Designing an antibody Fv against the inhibitor I9 domain of subtilisin-like protease 9

The target was the inhibitor I9 domain of subtilisin-like protease 9 from Arthroderma otae.

Target sequence: SYIVVMKGAVTEAEFKDHQVWASRIHRRSKRDGAADGLDGLKTTFDFQGFKAYCGTFDKESIERITRSSDVDYVEADRVVKM

Starting Fv, numbered sequentially along each chain: VH: QVQLLESGAELARPGASVKLSCKASGYTLADYNMQWVRQRPGQGLEWIGAIDPGNGGTRYSQKFKGKATLTADTSSSTASMQLSSLASEDSAVYYCARENTIGLYWGQGTSVTVSS VL: DIQMTQSPSSLSASLGGKVTITCKANQDIDGNLAWYQHKPGKGPRLLIYYADIPKSGISSRFSGSGSGRDYSFSISNLEPEDAATYYCLQMYDPNLTFGGGTKLEIK

Co-folded model of the target and the binder:
């Protein structure tokens, strides 16, 4: 599971377009069998200039997403022991 | 709001050089690759090259190696292209374009005219 | 390098009609193809990305399709503002390449 955080300059329209693109990446990976049991994009956050989403992606798909120029950073969505 | 403000029209003589600028606003220049494209009169769009302003890395079309030099100055939020040894064939409209996930966001273009 | 062959180079069509433009790559580009509209005095405008996904806010009259090496772009219910030159762009290879363009005239 991953959290994908968008760069601050990304507009509402660009965020929507990125989400559609990320979902298409996942759909193609699932057809190839690499993403079996994974859901792709699940939940979005859009609050006062902060734009992010979480989801489950296979390794190749999240690597493509991370390289997207609209993405600021990606983190694994898991509890880090404090 | 994202904007790309390209420098004004240029008139040059053969053999000269010109430097075209593209000032970015509404985003951090270092965060996105900048592409350069030209269109000669009556011709289609030709890719010239790209620069990663964050590290200065460049790529060029084989046709434009030695002709175009791409630079970026993140402190002034400006990407630039220098065209050297100008010839009449270099008369064209030159565009800068910011690359994002889905494609290119384009400036309005800069006209370069090379005449004796 | 990847080469894009776009056809036709020009066409004329009537208001309300439909046109289709094609691009063929010299290798498989896995859907990494976009379609742009270009009018004089303006920068090109992105219409379709990833072969068949319309950009947010673009009229549903524009559509794309294709896979592998073969891609198509269509405009339905043609309107006067559709008169422009249209280009495909491959983005599979970071050395970008455009198709030769298609000039559309509306009669």
């Amino acid at each position: 599971s991953y959290i994908v955080v968008m760069k601050g300059a990304v507009t509402e329209a660009e965020f929507k377009d990125h989400q559609v693109w990320a979902s298409r990446i996942h759909r193609r990976s699932k057809r190839d069998g690499a993403a079996d049991g994974l859901d792709g994009l699940k939940t979005t956050f859009d609050f006062q200039g902060f734009k992010a989403y979480c989801g489950t992606f296979d390794k190749e798909s999240i690597e493509r997403i991370t390289r997207s120029s609209d993405v600021d950073y990606v983190e694994a969505d898991r509890v880090v022991k404090m | 709001q994202v904007q790309l403000l390209e420098s004004g029209a240029e008139l040059a003589r053969p053999g000269a050089s010109v430097k075209l600028s593209c000032k970015a606003s509404g985003y951090t220049l270092a965060d996105y690759n900048m592409q350069w494209v030209r269109q000669r009169p009556g011709q289609g769009l030709e890719w010239i090259g790209a620069i990663d302003p964050g590290n200065g890395g460049t790529r060029y079309s084989q046709k434009f190696k030695g002709k175009a030099t791409l630079t970026a100055d993140t402190s002034s939020s400006t990407a630039s292209m220098q065209l050297s040894s100008l010839a009449s064939e270099d008369s064209a409209v030159y565009y800068c374009a910011r690359e994002n996930t889905i494609g290119l966001y384009w400036g309005q273009g800069t006209s370069v005219t090379v005449s004796s | 390098d990847i080469q894009m062959t776009q056809s036709p180079s020009s066409l004329s069509a009537s208001l309300g009609g439909k046109v289709t433009i094609t691009c063929k790559a010299n290798q498989d580009i896995d859907g990494n193809l976009a379609w742009y509209q270009h009018k004089p005095g303006k920068g090109p405008r992105l219409l379709i990305y990833y072969a068949d996904i319309p950009k947010s806010g673009i009229s549903s009259r524009f559509s794309g399709s294709g896979s592998g090496r073969d891609y198509s772009f269509s405009i339905s219910n043609l309107e006067p503002e559709d008169a422009a030159t249209y280009y495909c762009l491959q983005m599979y290879d970071p050395n970008l390449t455009f198709g030769g363009g298609t000039k559309l005239e509306i009669k």

All structures and outcomes described here were computed, and none was confirmed by experiment.

Mutant 1. The starting design was the first incumbent, and the first swap was heavy Asp31 to Ile, in CDR-H1. The aspartate lay against target Lys7 and made a backbone hydrogen bond to it. Predicted affinity fell, and the swap was dropped. The mutant could not be placed reliably on the target, so its contacts were unknown, but losing a negative charge beside the lysine may have contributed.

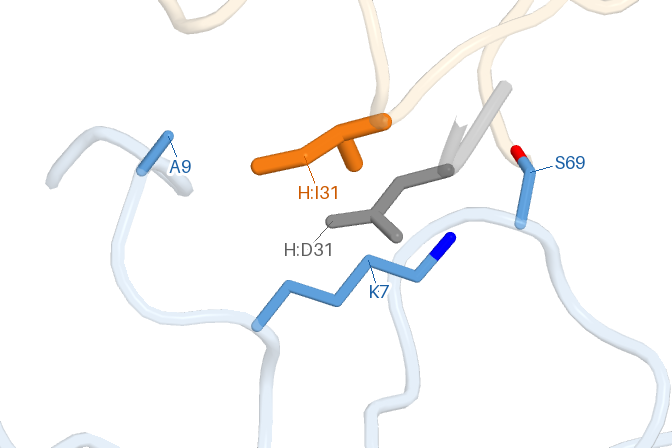
Heavy Asp31 to Ile, with the old side chain in gray, the new one in orange, and target Lys7, Ala9 and Ser69 in blue. In every panel, a dashed line is a polar contact in that particular model; the text follows the consensus of the predictions, so the two can differ.

Mutant 2. Two swaps came together, light Asn32 to Asp and light Tyr50 to Leu. The asparagine only grazed target Arg64, while the tyrosine rested against target Trp21, Arg24, Ile25 and Arg28 and hydrogen-bonded to the last. Predicted affinity was about unchanged, and the incumbent stayed. Leucine kept only the contacts with Trp21 and Arg24, and the aspartate found no lasting partner. The tyrosine's wider reach may have been dispensable, or the swaps may have offset each other.

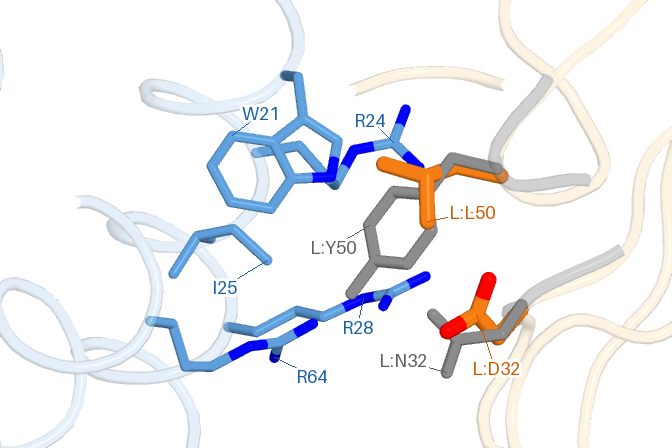
Light Tyr50 to Leu and light Asn32 to Asp, with target Trp21, Arg24, Ile25, Arg28 and Arg64.

Mutant 3. Light Ile53 to Leu altered a CDR-L2 residue that sat against Val20 and Arg24 on a target helix. The modelled interaction got stronger, and this mutant became the incumbent. Leucine touched the same residues, so the contacts alone did not explain the gain. Moving the branch point farther from the backbone perhaps let an equally hydrophobic side chain fit the helix more comfortably.

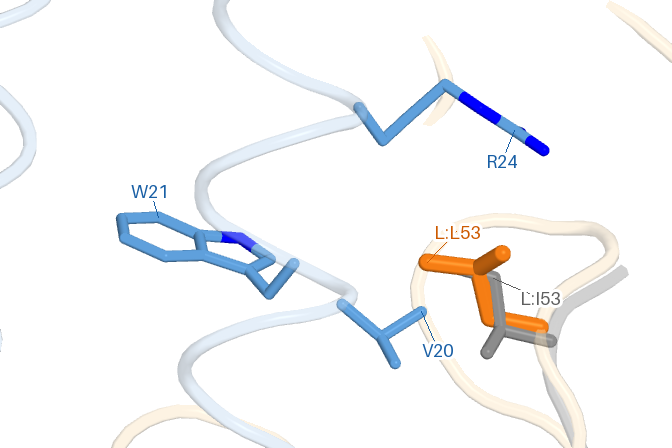
Light Ile53 to Leu, with target Val20, Trp21 and Arg24.

Mutant 4. Light Tyr49 to Arg changed the framework residue just before CDR-L2. The tyrosine leaned on target Asp17 and hydrogen-bonded to its backbone. Predicted affinity decreased sharply, and the incumbent was retained. No dependable bound arrangement emerged. Although arginine could in principle pair with aspartate, its flexible chain was probably a poor substitute for a rigid ring carrying a well-placed hydroxyl.

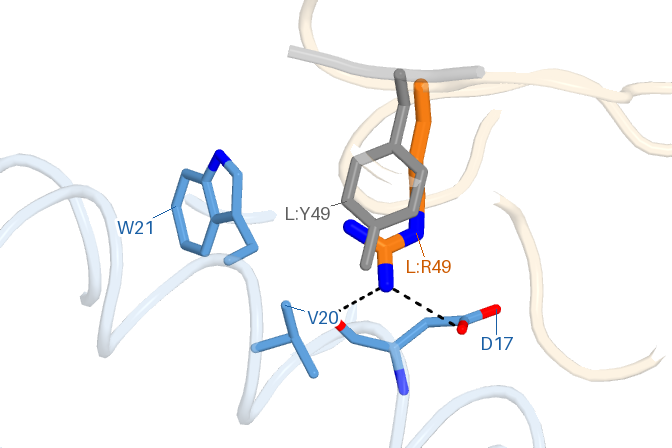
Light Tyr49 to Arg, with target Asp17, Val20 and Trp21.

Mutant 5. Light Asn32 to Asp, in CDR-L1, was now made alone. In the current incumbent, the asparagine hydrogen-bonded to target Arg64. The mutant was predicted to bind worse and was set aside. The aspartate made no persistent contact, and light Tyr50 lost its packing against target Trp21. As in mutant 2, an acid near Arg64 produced no salt bridge. It may have cost more here because there was a hydrogen bond to lose.

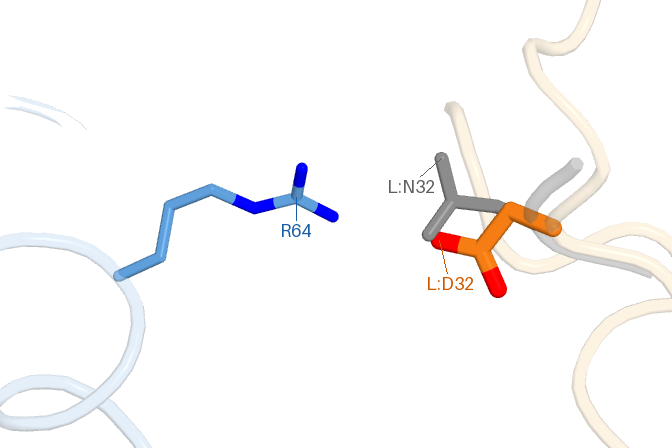
Light Asn32 to Asp, with target Arg64.

Mutant 6. Heavy Glu99 to Ser shortened a CDR-H3 residue that made a backbone hydrogen bond to target Ser69. The result was inferior by the score and was not kept. Serine preserved that bond, but the one between light Asn32 and target Arg64 disappeared. Local contacts offered no explanation, which suggested an indirect role for the glutamate, perhaps in shaping the loop.

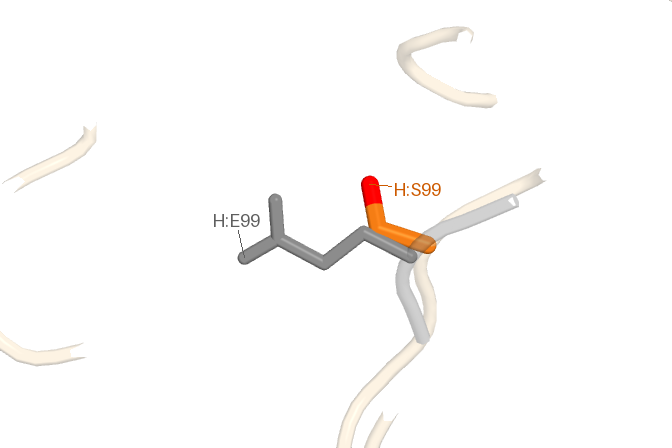
Heavy Glu99 to Ser, with no target residue near enough to be drawn.

Mutant 7. Heavy Asp31 to Tyr put an aromatic ring at the position that packed against target Lys7 and bonded to it through the backbone. The modelled interaction got weaker, so the aspartate stayed. Tyrosine maintained both contacts, although heavy Thr101 no longer packed against target His18. Both isoleucine and tyrosine had now done worse here, consistent with a preference for a small, acidic side chain near the lysine.

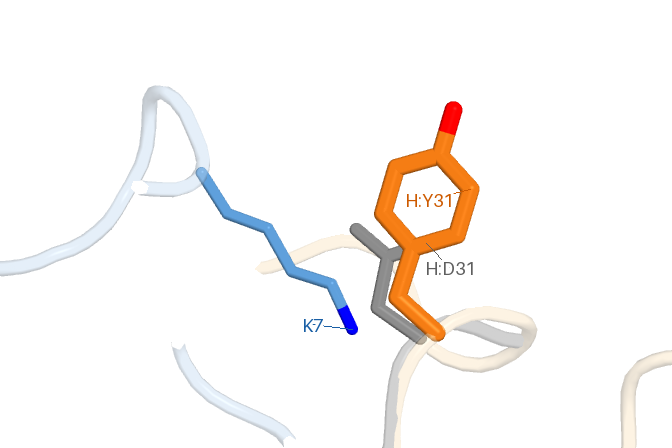
Heavy Asp31 to Tyr, with target Lys7.

Mutant 8. Light Tyr49 to Lys was combined with light Ser56 to Arg. Both original residues engaged target Asp17, the tyrosine by packing and a bond to its backbone, the serine by backbone and side-chain hydrogen bonds. Predicted affinity fell steeply, and neither swap was carried forward. The binding geometry was too uncertain to assign contacts. The loss could not be divided between the swaps, but it echoed mutant 4: positive charge near Asp17 apparently could not replace the existing fit.

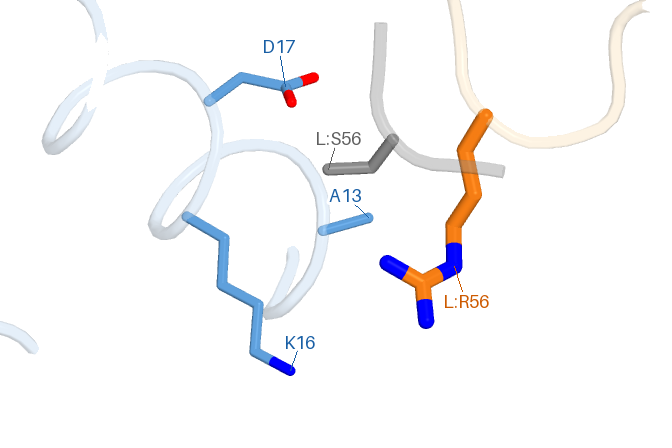
Light Ser56 to Arg, with target Ala13, Lys16 and Asp17.

Mutant 9. Light Tyr49 to Val replaced the ring that lay on target Asp17, and the hydroxyl that bonded to its backbone, with a short hydrophobic group. This mutant was predicted to bind far worse and was discarded. Again, no reliable placement was found. Since a neutral replacement had fared as badly as the basic ones, the likely common cause was the loss of tyrosine's shape and hydrogen bonding.

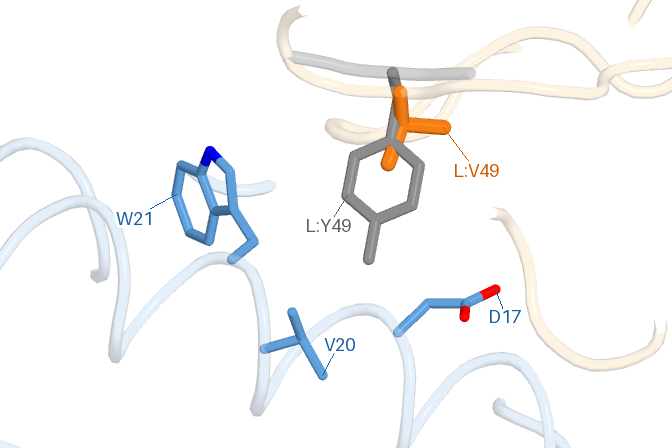
Light Tyr49 to Val, with target Asp17, Val20 and Trp21.

Mutant 10. Heavy Thr101 to Ser removed a methyl group from CDR-H3. The threonine hydrogen-bonded to target His18, Ser68 and Asp70, added a backbone bond to Asp70, and nestled against His18 and Trp21. The modelled interaction got much weaker, and the incumbent stood. Serine reached only Ser68. New contacts elsewhere did not compensate: heavy Asn100 with target Asp70, light Tyr49 with target Trp21, and a salt bridge from light Lys55 to target Asp17. The methyl probably both filled space and held the hydroxyl toward its partners.

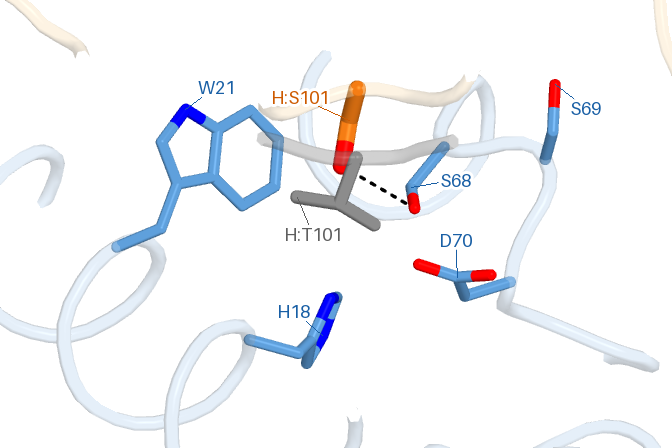
Heavy Thr101 to Ser, with target His18, Trp21, Ser68, Ser69 and Asp70.

Mutant 11. Light Ser56 to Tyr enlarged the CDR-L2 residue whose backbone and side chain hydrogen-bonded to target Asp17. Predicted affinity rose, making this the new incumbent. Tyrosine kept the backbone bond and traded the other for packing against target Ala13 and Lys16. Elsewhere, heavy Asn100 gained a hydrogen bond to target Asp70, while heavy Glu99 lost its bond to target Ser69 and heavy Thr101 its packing against target His18. Covering more of the helix with a ring plausibly outweighed those losses.

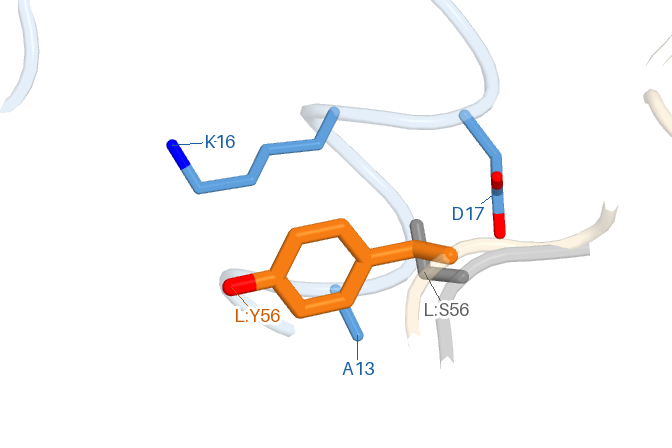
Light Ser56 to Tyr, with target Ala13, Lys16 and Asp17.

Mutant 12. Heavy Tyr32 to Lys changed a CDR-H1 residue that lay across Ser69 and Asp70 in a target loop and hydrogen-bonded to Asp70. The mutant was far inferior by the score and was rejected. Lysine still touched Ser69 and formed a salt bridge with Asp70, but heavy Asn100 lost both its bond and its packing with that aspartate. The ring seemed to support a local network that a new charge pair could not replace.

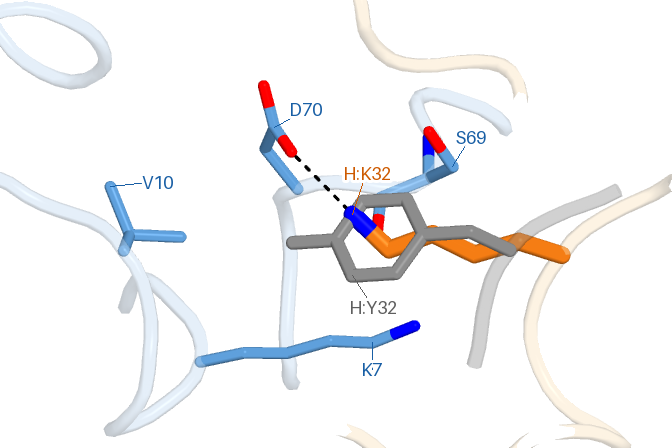
Heavy Tyr32 to Lys, with target Lys7, Val10, Ser69 and Asp70.

Mutant 13. Heavy Pro53 to Arg, in CDR-H2, accompanied light Tyr50 to Thr. The proline had no regular contact with the target, whereas the tyrosine touched target Arg24, Ile25 and Arg28 and hydrogen-bonded to Arg28. Predicted affinity increased, and both swaps entered the incumbent. The new arginine bonded to the backbone of target Arg67 and packed against Ser69, despite approaching the like charge of target Lys7. Threonine made only a backbone hydrogen bond to target Arg24. The added heavy-chain contacts may have helped, but neither swap was tested alone, so the credit belonged to the pair.

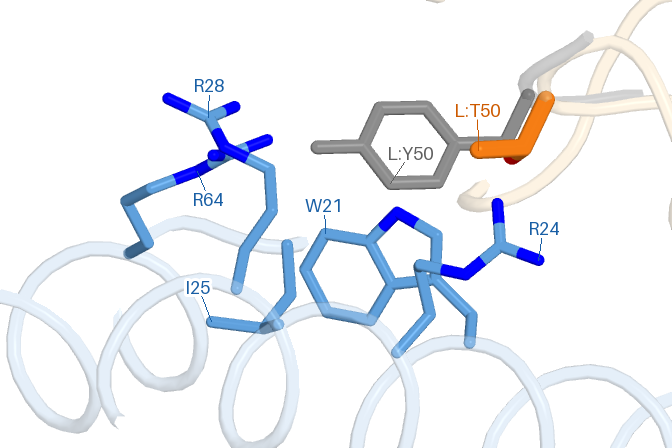
Light Tyr50 to Thr, with target Trp21, Arg24, Ile25, Arg28 and Arg64.

Mutant 14. Light Tyr56 to Ser restored the starting residue where tyrosine covered target Ala13 and Lys16 and made a backbone bond to Asp17. Predicted affinity decreased greatly, so tyrosine remained. Serine recovered its side-chain bond to Asp17, and heavy Thr101 packed against target His18 again, but the ring's contacts were gone. So were the hydrogen bonds from heavy Asn100 to target Asp70 and from light Tyr49 to the Asp17 side chain, and the salt bridge from light Asp30 to target Arg28. Together with mutant 11, this suggested that the ring helped seat the whole Fv.

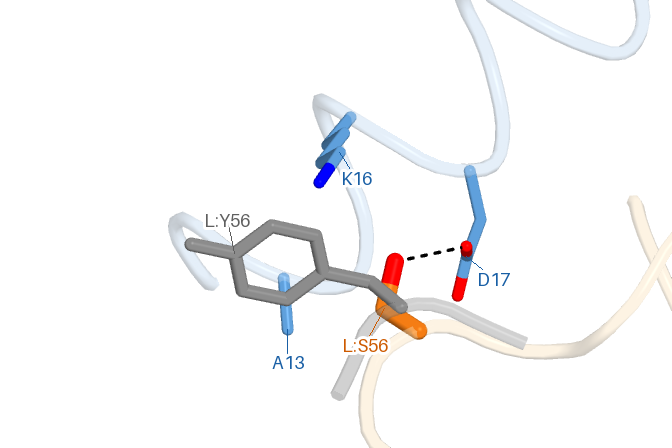
Light Tyr56 to Ser, with target Ala13, Lys16 and Asp17.

Mutant 15. Light Asn95 to Ile altered a CDR-L3 residue with no sustained target contact. Predicted affinity stayed about level, and the swap was not adopted. Isoleucine likewise found no partner, which probably explained the indifference. Light Tyr56 gained a hydrogen bond to target Lys16, while light Tyr49 lost one to target Asp17.

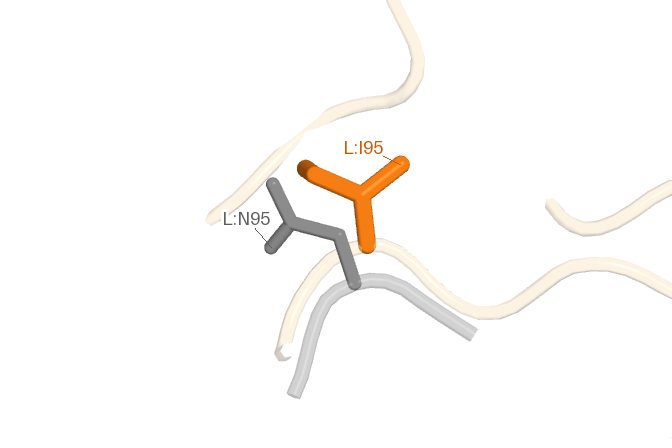
Light Asn95 to Ile, with no target residue near enough to be drawn.

The best design overall was mutant 13, which carried heavy Pro53 to Arg, light Tyr50 to Thr, light Ile53 to Leu and light Ser56 to Tyr. It was predicted to bind far better than the start, and its interface was modelled with confidence.

Final sequence: VH: QVQLLESGAELARPGASVKLSCKASGYTLADYNMQWVRQRPGQGLEWIGAIDRGNGGTRYSQKFKGKATLTADTSSSTASMQLSSLASEDSAVYYCARENTIGLYWGQGTSVTVSS VL: DIQMTQSPSSLSASLGGKVTITCKANQDIDGNLAWYQHKPGKGPRLLIYTADLPKYGISSRFSGSGSGRDYSFSISNLEPEDAATYYCLQMYDPNLTFGGGTKLEIK

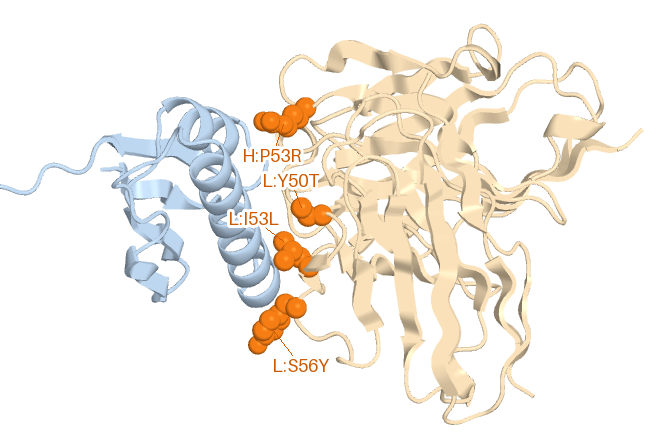
The whole final complex, with the target in pale blue, the binder in pale orange, and the side chains that differ from the start as orange spheres.

On the heavy chain, the predictions favored Thr101, with both its hydroxyl and its methyl, between target His18 and Trp21 and the loop bearing Ser68 and Asp70. They also favored the aromatic heavy Tyr32 beside heavy Asn100 at target Asp70, and the small, acidic heavy Asp31 at target Lys7. Heavy Arg53 and light Thr50 were supported only as a pair.

On the light chain, the predictions favored packing along the target helix: tyrosine at 49 against Asp17, tyrosine at 56 over Ala13 and Lys16, and leucine at 53 against Val20 and Arg24. Salt bridges from heavy Arg98, light Asp52 and light Asp30 to target Glu14, Arg24 and Arg28, respectively, were present but never tested by a swap. By the same predictions, the changes to avoid were replacing the rings at heavy 32, light 49 or light 56, trimming heavy Thr101 or Glu99 to serine, and giving up an established contact merely to place an opposite charge near a charged target residue.